Engineer: The target is a bacterial GIY-YIG catalytic domain-containing protein, possibly one domain of it: MIVKAIELRNKENLQKIKKVPGYYKWWAKRTELDIILTELNVKFDDVKSSIETKSGMFCIYVGIAVKESIRDRLNWHVNDKHTESSVKYGTLSTLRQSIASIVAHNQYDKEATDNFIDKLEVEYFFNDNPIKSTDAKNELTDIEKQLLQEHLRVLNIRDNNHPCAKEIKKELKRLRKISKNTAIA

The starting binder is this nanobody: EVQLVESGGGLVQPGGSLTLSCAASGSISGFLSMAWYRQAPGKKRELVAGILSVGFTRYMDSVKGRFTISRDNAKNSVYLQMNSLRAEDTAVYYCTALAVIPSESRIITYWGQGTLVTVSS

Structure prediction before any mutation:
């Protein structure tokens, strides 16, 4: 299933997503990908063969929902609040931390973050068999490892060991650190 | 329809070796992960070894150094080389394959019927 991220601001649309484990991919148009790559000092031609492409869209981020459901994880990424506490202690959605750092250089800027996220699409896949088992956790962890090795996911930091990711992760971490300490206007 | 066909089980003496094979048939273009599970009578099913299509492997602790998992992605096949076999390795061994089914927005794990391995004098 693939949906526009902006649709998940509507609680009724969010509740149509099953409360089960699984994994998801975040897709961007070339325009949004170029904004990301420019801020990370990366040329598209240097990485284009490593980025997963589908129907003119580029996969920029992947994740799994093991203990929490796909519904809970997507709600966290789309609707999380940028509070002093969530920014200071790093409990803000990891996707939102990265996007706010890239587009606004300011993790307190929810509006700029929302405007960028609203241009994205999310694709998700359910793992509803077996539910809440050790086998399901192992399967999803394996899937995440596979997805991170197959293609360069420019916004994934944790457990991202793709050969092209080292310098990208370093720059993204630098931007996140700087944008976390930006003075509130 | 996906079918997993295991072969290579049998009776072997302690310290012996055995190679299990599993071939997947059907219209699936590939699997993210293939694995071997085993279940002895009265025990829980346990993961023995797994291998991702990108080549990463993992093993349960008791088989590390003795068992080797490998796969042939072009043939959708997985192999388990079992060396230095012990009585506690006696079990039914099951092949598994993990696929993403995009049209259903689901992950599916296929299971073989199992092949018996008996390690006995």
């Amino acid at each position: 299933m693939i949906v526009k991220a902006i649709e998940l601001r509507n609680k009724e649309n969010l509740q149509k997503i099953k409360k089960v484990p699984g994994y998801y991919k975040w897709w961007a148009k070339r325009t949004e990908l170029d904004i990301i790559l420019t801020e990370l000092n990366v040329k598209f031609d240097d990485v284009k063969s490593s980025i997963e492409t589908k129907s003119g869209m580029f996969c920029i981020y992947v994740g799994i929902a093991v203990k929490e459901s796909i519904r809970d994880r997507l709600n966290w990424h789309v609707n999380d609040k940028h509070t002093e506490s969530s920014v200071k202690y790093g409990t803000l959605s990891t996707l939102r931390q990265s996007i706010a750092s890239i587009v606004a250089h300011n993790q307190y800027d929810k509006e700029a973050t929302d405007n960028f996220i609203d241009k994205l699409e999310v694709e998700y896949f359910f793992n509803d068999n077996p539910i809440k088992s050790t086998d399901a956790k192992n399967e999803l962890t394996d899937i995440e490892k596979q997805l991170l090795q197959e293609h360069l996911r420019v916004l994934n930091i944790r457990d991202n060991n793709h050969p092209c990711a080292k310098e990208i992760k370093k720059e993204l971490k630098r931007l996140r650190k700087i944008s976390k300490n930006t003075a509130i206007a | 329809e996906v079918q997993l066909v295991e072969s290579g089980g049998g009776l072997v003496q302690p310290g012996g070796s055995l190679t299990l094979s599993c071939a997947a048939s059907g219209s699936i273009s590939g699997f993210l992960s293939m694995a071997w599970y085993r279940q002895a009578p009265g025990k829980k099913r346990e993961l023995v070894a797994g291998i991702l299509s990108v080549g990463f492997t993992r093993y349960m602790d008791s088989v590390k150094g003795r068992f080797t998992i490998s796969r042939d992605n072009a043939k959708n096949s997985v192999y388990l080389q079992m060396n230095s076999l012990r009585a506690e390795d006696t079990a039914v061994y099951y092949c598994t394959a993990l696929a993403v089914i995009p049209s259903e927005s689901r992950i599916i794990t296929y299971w073989g019927q199992g092949t018996l391995v008996t390690v006995s004098s």

How does it sit?

Analyst: Every structure and binding effect here is inferred by computation, not observed. Numbering runs sequentially along each chain, without an antibody scheme. The binder's CDR2 lies along a target helix, against Asp142, Lys145, Gln146 and Gln149. CDR3 pairs its backbone with the target strand at Phe126 and covers a hydrophobic patch formed by Tyr23, Phe125 and Ile143. Each mutant is compared with the parent sequence, the best design so far.

Engineer: What does Leu52→Gln/Val54→Thr do in CDR2?

Analyst: It is predicted to bind far worse. Leu52 rests against target Asp142, Lys145 and Gln146, whereas glutamine offers only a hydrogen bond to the Asp142 backbone. Thr54 loses valine's packing and backbone bond to target Gln146. The helix seems to prefer nonpolar cover despite its polar residues.

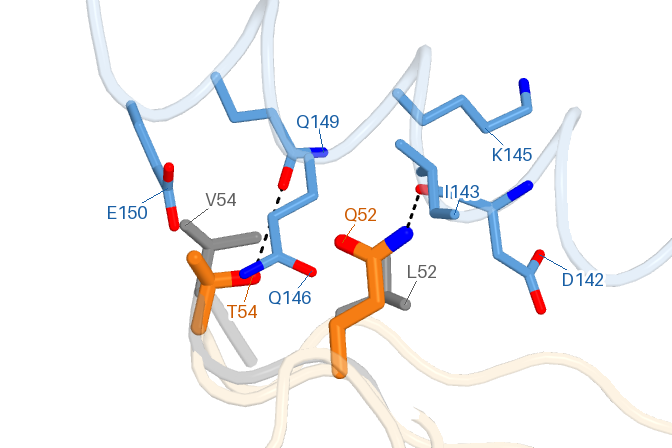
Leu52→Gln/Val54→Thr near target Asp142, Lys145 and Gln146, with old side chains gray, new ones orange and target residues blue. Throughout, dashed lines are the polar contacts of just the one model drawn; the text goes by what most predictions agree on, which may be fewer bonds.

Engineer: And Arg106→Trp/Ile107→Asn in CDR3?

Analyst: The modelled interaction gets much weaker, and no reliable placement emerges. In the parent sequence, Arg106 forms a salt bridge with target Asp128, and Ile107 nestles against target Tyr23 and Ile143. Removing either the charge or the hydrophobic group could be responsible.

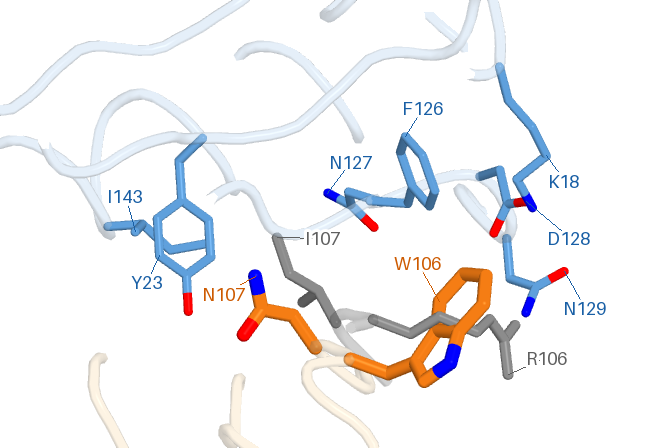
Arg106→Trp/Ile107→Asn beside target Tyr23, Asp128 and Ile143.

Engineer: What about Arg58→Asp/Ile107→Met?

Analyst: Predicted binding is about the same, so the parent sequence stays. CDR2 position 58 trades a salt bridge with target Asp142 for one with Lys137, which may explain why charge reversal is tolerated. Met107 keeps isoleucine's contacts and also reaches target Leu140.

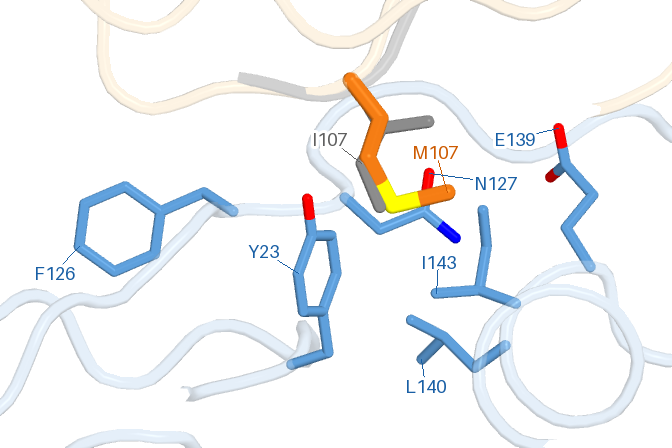
Ile107→Met among target Tyr23, Leu140 and Ile143.

Engineer: How does Val100→Pro/Ile107→Leu fare in CDR3?

Analyst: This mutant is predicted to bind better and becomes the parent sequence. Pro100 keeps valine's contact with target Phe125 but leaves Tyr23, while Leu107 preserves isoleucine's contacts. Framework Tyr37 and Leu47 now meet target Ile131 and Asp135. Proline may steady the loop, but neither replacement can be credited alone.

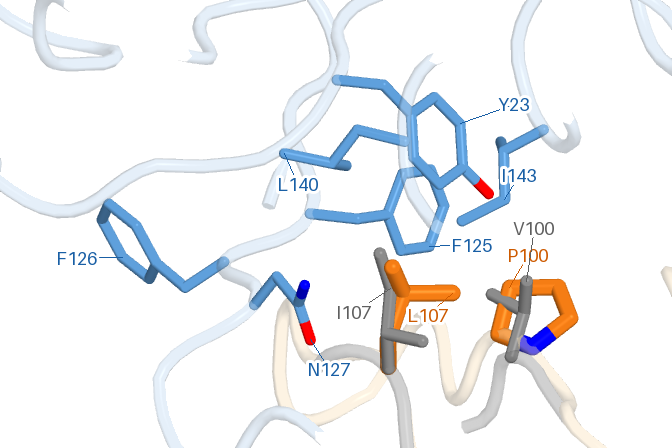
Val100→Pro/Ile107→Leu with target Tyr23, Phe125 and Ile143.

Engineer: What follows from Leu52→His/Arg58→Asn?

Analyst: A much weaker modelled interaction. His52 hydrogen-bonds to target Gln146 but gives up leucine's packing there and on Lys145, and Asn58 loses the salt bridge to target Asp142. Binder residues 53 and 54 also lose their backbone bonds to the helix, suggesting that CDR2 sits less snugly.

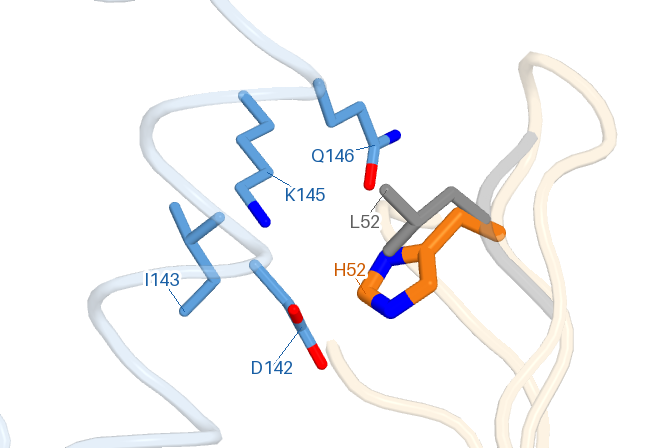
Leu52→His facing target Asp142, Lys145 and Gln146.

Engineer: And Leu52→Ser/Pro100→Leu?

Analyst: It is predicted to bind far worse, with no dependable arrangement to inspect. Serine is probably too small and polar to replace Leu52 on the helix, though changing the proline against target Phe125 may also matter.

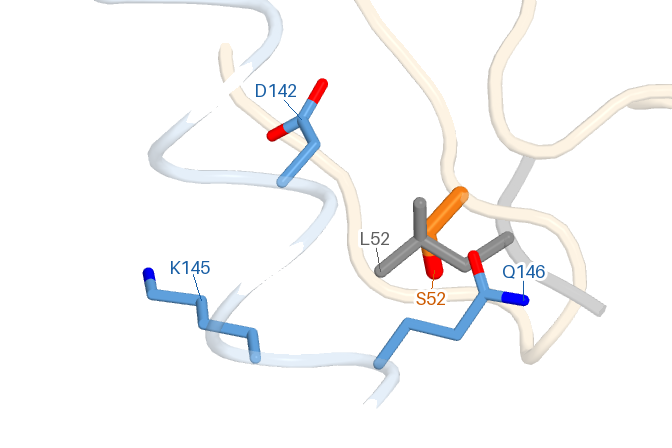
Leu52→Ser with target Asp142, Lys145 and Gln146.

Engineer: What happens with Ser53→Arg/Ser105→Pro, in CDR2 and CDR3?

Analyst: The modelled interaction gets far weaker. Arg53 trades a hydrogen bond with target Gln146 for a salt bridge to Glu150. Pro105 keeps the backbone pairing with target Phe126 but loses serine's bond to Met1. Binder Leu52 and Pro102 also slip off target Lys145 and Phe125, so lost packing may outweigh the new charge pair.

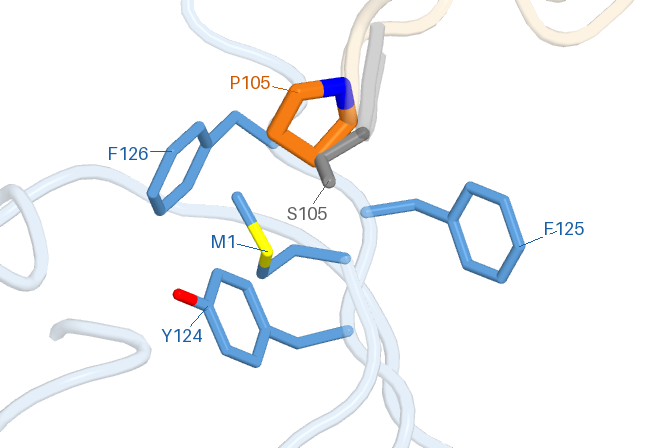
Ser105→Pro near target Met1, Tyr124 and Phe126.

Engineer: How about Arg58→Lys/Thr109→Leu?

Analyst: That mutant is predicted to bind worse. Lys58 retains the salt bridge to target Asp142, and Leu109 in CDR3 touches target Ile131 as threonine does. Framework Leu47 leaves target Asp135, but the contacts offer no clear explanation.

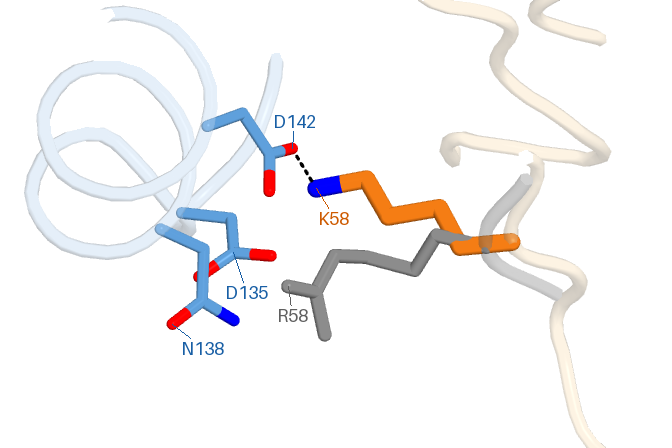
Arg58→Lys beside target Asp135, Asn138 and Asp142.

Engineer: What does Ser53→Ala/Ile108→Val give?

Analyst: The modelled interaction gets stronger, and both replacements carry forward. Ala53 drops serine's side-chain hydrogen bond to target Gln146 but keeps the backbone one, so the hydroxyl looks dispensable. CDR3 position 108 has no lasting target contact either way. The contacts leave the gain unexplained.

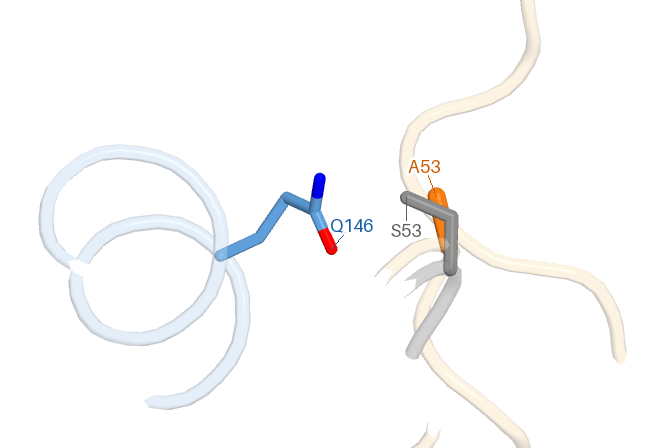
Ser53→Ala next to target Gln146.

Engineer: And Phe56→Gln/Ser105→Pro?

Analyst: It is predicted to bind much worse, and its position on the target is uncertain. The mutant removes a CDR2 ring lying on target Lys145 and a hydroxyl bonded to target Met1. Both mutants containing Pro105 fare badly, which casts suspicion on that proline without isolating it.

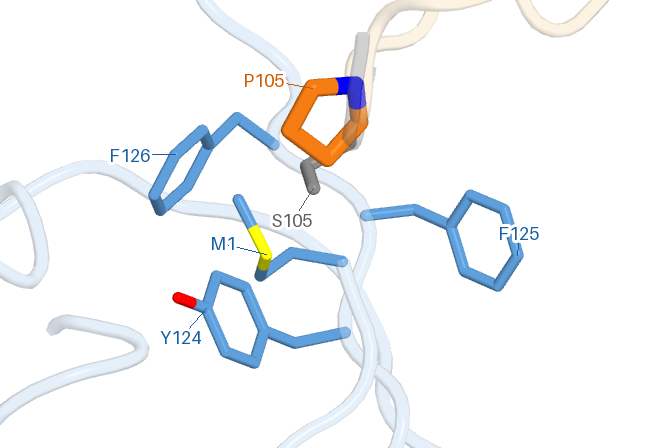
Ser105→Pro alongside target Met1, Tyr124 and Phe126.

Engineer: What comes of Ser105→Gly/Leu107→Trp?

Analyst: The modelled interaction gets weaker. Trp107 spreads further than leucine and hydrogen-bonds to target Glu139, but Gly105 keeps only the backbone pairing, and binder Pro100 leaves target Phe125. Glycine may loosen the loop, or tryptophan may crowd it.

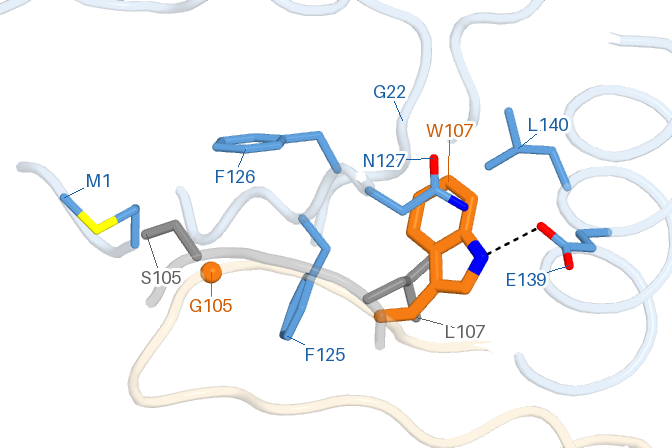
Ser105→Gly/Leu107→Trp amid target Met1, Phe125, Phe126 and Glu139.

Engineer: How does Ala53→His/Val54→Asn do?

Analyst: It is predicted to bind far worse. His53 and Asn54 add hydrogen bonds to target Glu150 and Gln149, but valine's packing on those residues disappears, and binder Leu52 and Phe56 both leave target Lys145. Polar bonds, which compete with water, seem a poor exchange for close packing here.

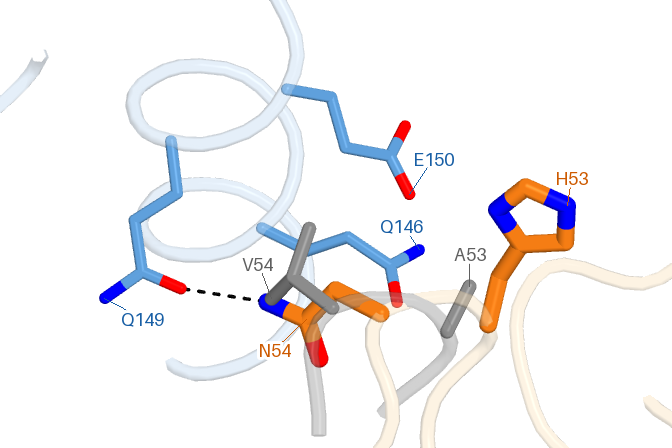
Ala53→His/Val54→Asn opposite target Gln146, Gln149 and Glu150.

Engineer: What about Ala53→Ser/Phe56→Ser?

Analyst: The modelled interaction is essentially unchanged, and the parent sequence stands. Ser53 keeps the backbone bond to target Gln146, while Ser56 exchanges packing on target Lys145 for a hydrogen bond to Gln149. The aromatic ring appears unnecessary.

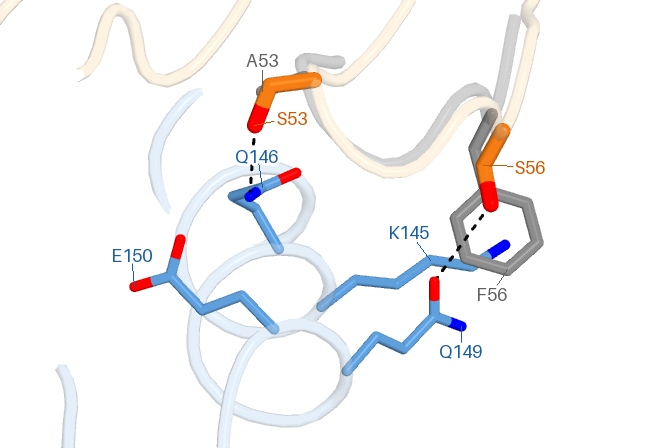
Ala53→Ser/Phe56→Ser with target Lys145, Gln146 and Gln149.

Engineer: And Arg106→Pro/Thr109→Ala?

Analyst: This mutant is predicted to bind much worse and finds no convincing placement. In the parent sequence, Arg106 only grazes target Phe125, Phe126 and Asp128, and Thr109 only brushes target Glu139, so lost contacts explain little. Proline might distort the backbone between the strand-pairing binder residues 105 and 107.

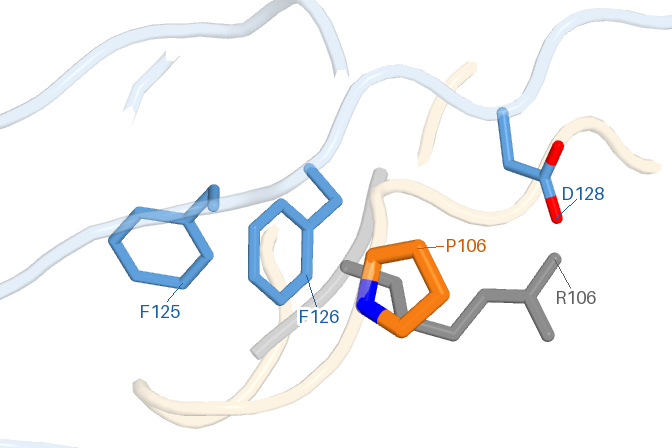
Arg106→Pro, laid onto the parent sequence's pose, near target Phe125, Phe126 and Asp128.

Engineer: What does Pro100→Ile/Pro102→Ala do to CDR3?

Analyst: The modelled interaction gets much weaker. Ile100 keeps target Phe125 and adds Tyr23, but Ala102 loses proline's packing on target Phe125 and its backbone bond to Met1. Removing both prolines may also leave the loop too flexible.

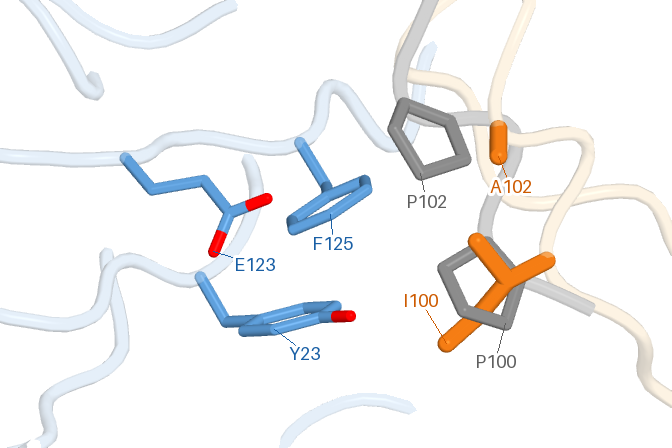
Pro100→Ile/Pro102→Ala by target Tyr23, Glu123 and Phe125.

Engineer: How about Leu32→Tyr/Ile101→Leu, in CDR1 and CDR3?

Analyst: It is predicted to bind worse. Tyr32 keeps leucine's contacts with target Tyr23 and Ile143, adds a hydrogen bond to Tyr23, and reaches Gln146 and Leu147. Binder position 101 stays peripheral. Binder Leu98 and Ser105 lose packing on target Glu139 and Tyr124, so the bigger ring may displace CDR3.

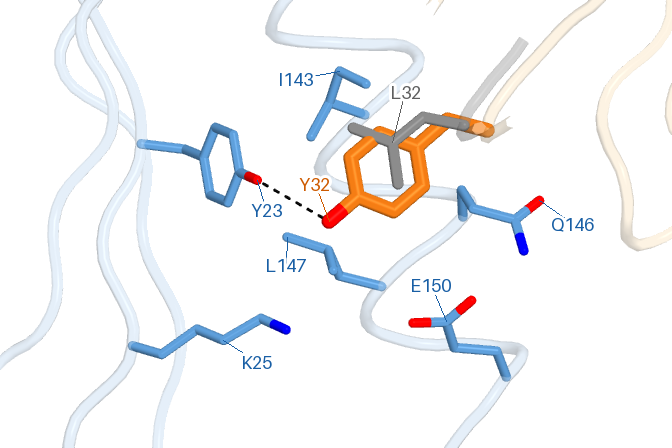
Leu32→Tyr among target Tyr23, Ile143, Gln146 and Leu147.

Engineer: What happens with Phe56→Ala/Leu98→Ala?

Analyst: It is predicted to bind better and becomes the parent sequence. Ala56 largely withdraws from target Lys145, and Ala98 in CDR3 from target Glu139 and Ile143. Meanwhile, framework Tyr37 gains target Ser133, and binder Lys44 and Arg45 engage target Thr134, the arginine through a backbone hydrogen bond. Less bulk may let the framework settle closer, though either replacement could be responsible.

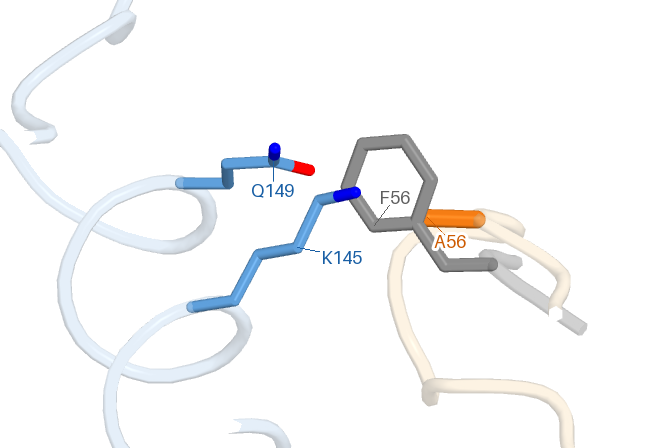
Phe56→Ala near target Lys145 and Gln149.

Engineer: And Ser33→Asp/Pro102→Ala?

Analyst: The modelled interaction gets far weaker, with no trustworthy pose. Ser33 in CDR1 skims target Ile143, a hydrophobic neighbour unlikely to welcome a charge. Ala102 again removes the proline resting on target Phe125, although its effect is never seen separately.

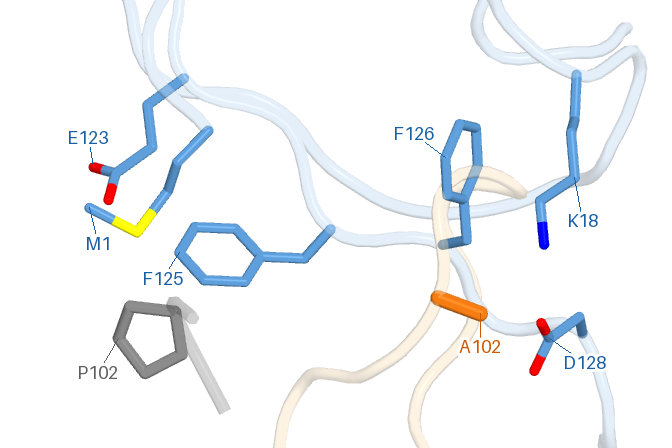
Pro102→Ala, superimposed on the parent sequence's pose, with target Met1, Glu123 and Phe125.

Engineer: Which design comes out best overall?

Analyst: The one carrying Ser53→Ala/Phe56→Ala/Leu98→Ala/Val100→Pro/Ile107→Leu/Ile108→Val. It is predicted to bind far better than the start, with a confidently modelled interface. Its sequence is: EVQLVESGGGLVQPGGSLTLSCAASGSISGFLSMAWYRQAPGKKRELVAGILAVGATRYMDSVKGRFTISRDNAKNSVYLQMNSLRAEDTAVYYCTAAAPIPSESRLVTYWGQGTLVTVSS

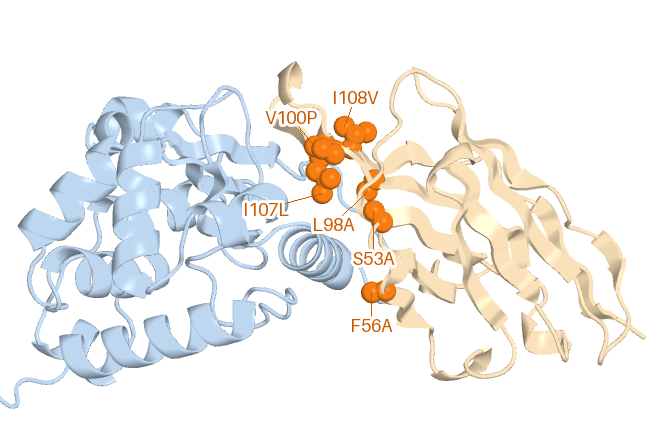
The whole final complex, with the target pale blue, the binder pale orange and side chains that differ from the start as orange spheres.

Engineer: What does this target want from a binder?

Analyst: The replacements come in pairs, so preferences at single positions are inferences. Along the target helix, the predictions favor nonpolar Leu52 and Val54 on the binder, with a small residue at 53 and backbone bonds to target Gln146. Binder Arg58 pairs with target Asp142, though aspartate can find another partner.

In CDR3, they favor Pro100 and Pro102 against target Phe125, and Ser105 and a medium-sized hydrophobic residue at 107 pairing with the target's Phe126 backbone. Leu107 also covers target Tyr23 and Ile143, while Arg106 reaches target Asp128. Leucine suits binder position 32, and alanines at 56 and 98 together accompany fuller framework contact with the target loop from Ile131 to Asp135.

The predictions argue against polar residues at binder positions 52 and 54, large ones at 53, proline at 105 or 106, bulky aromatics at 32 or 107, and the loss of Pro102. They favor preserving close packing and backbone pairing over adding side-chain hydrogen bonds or salt bridges at their expense.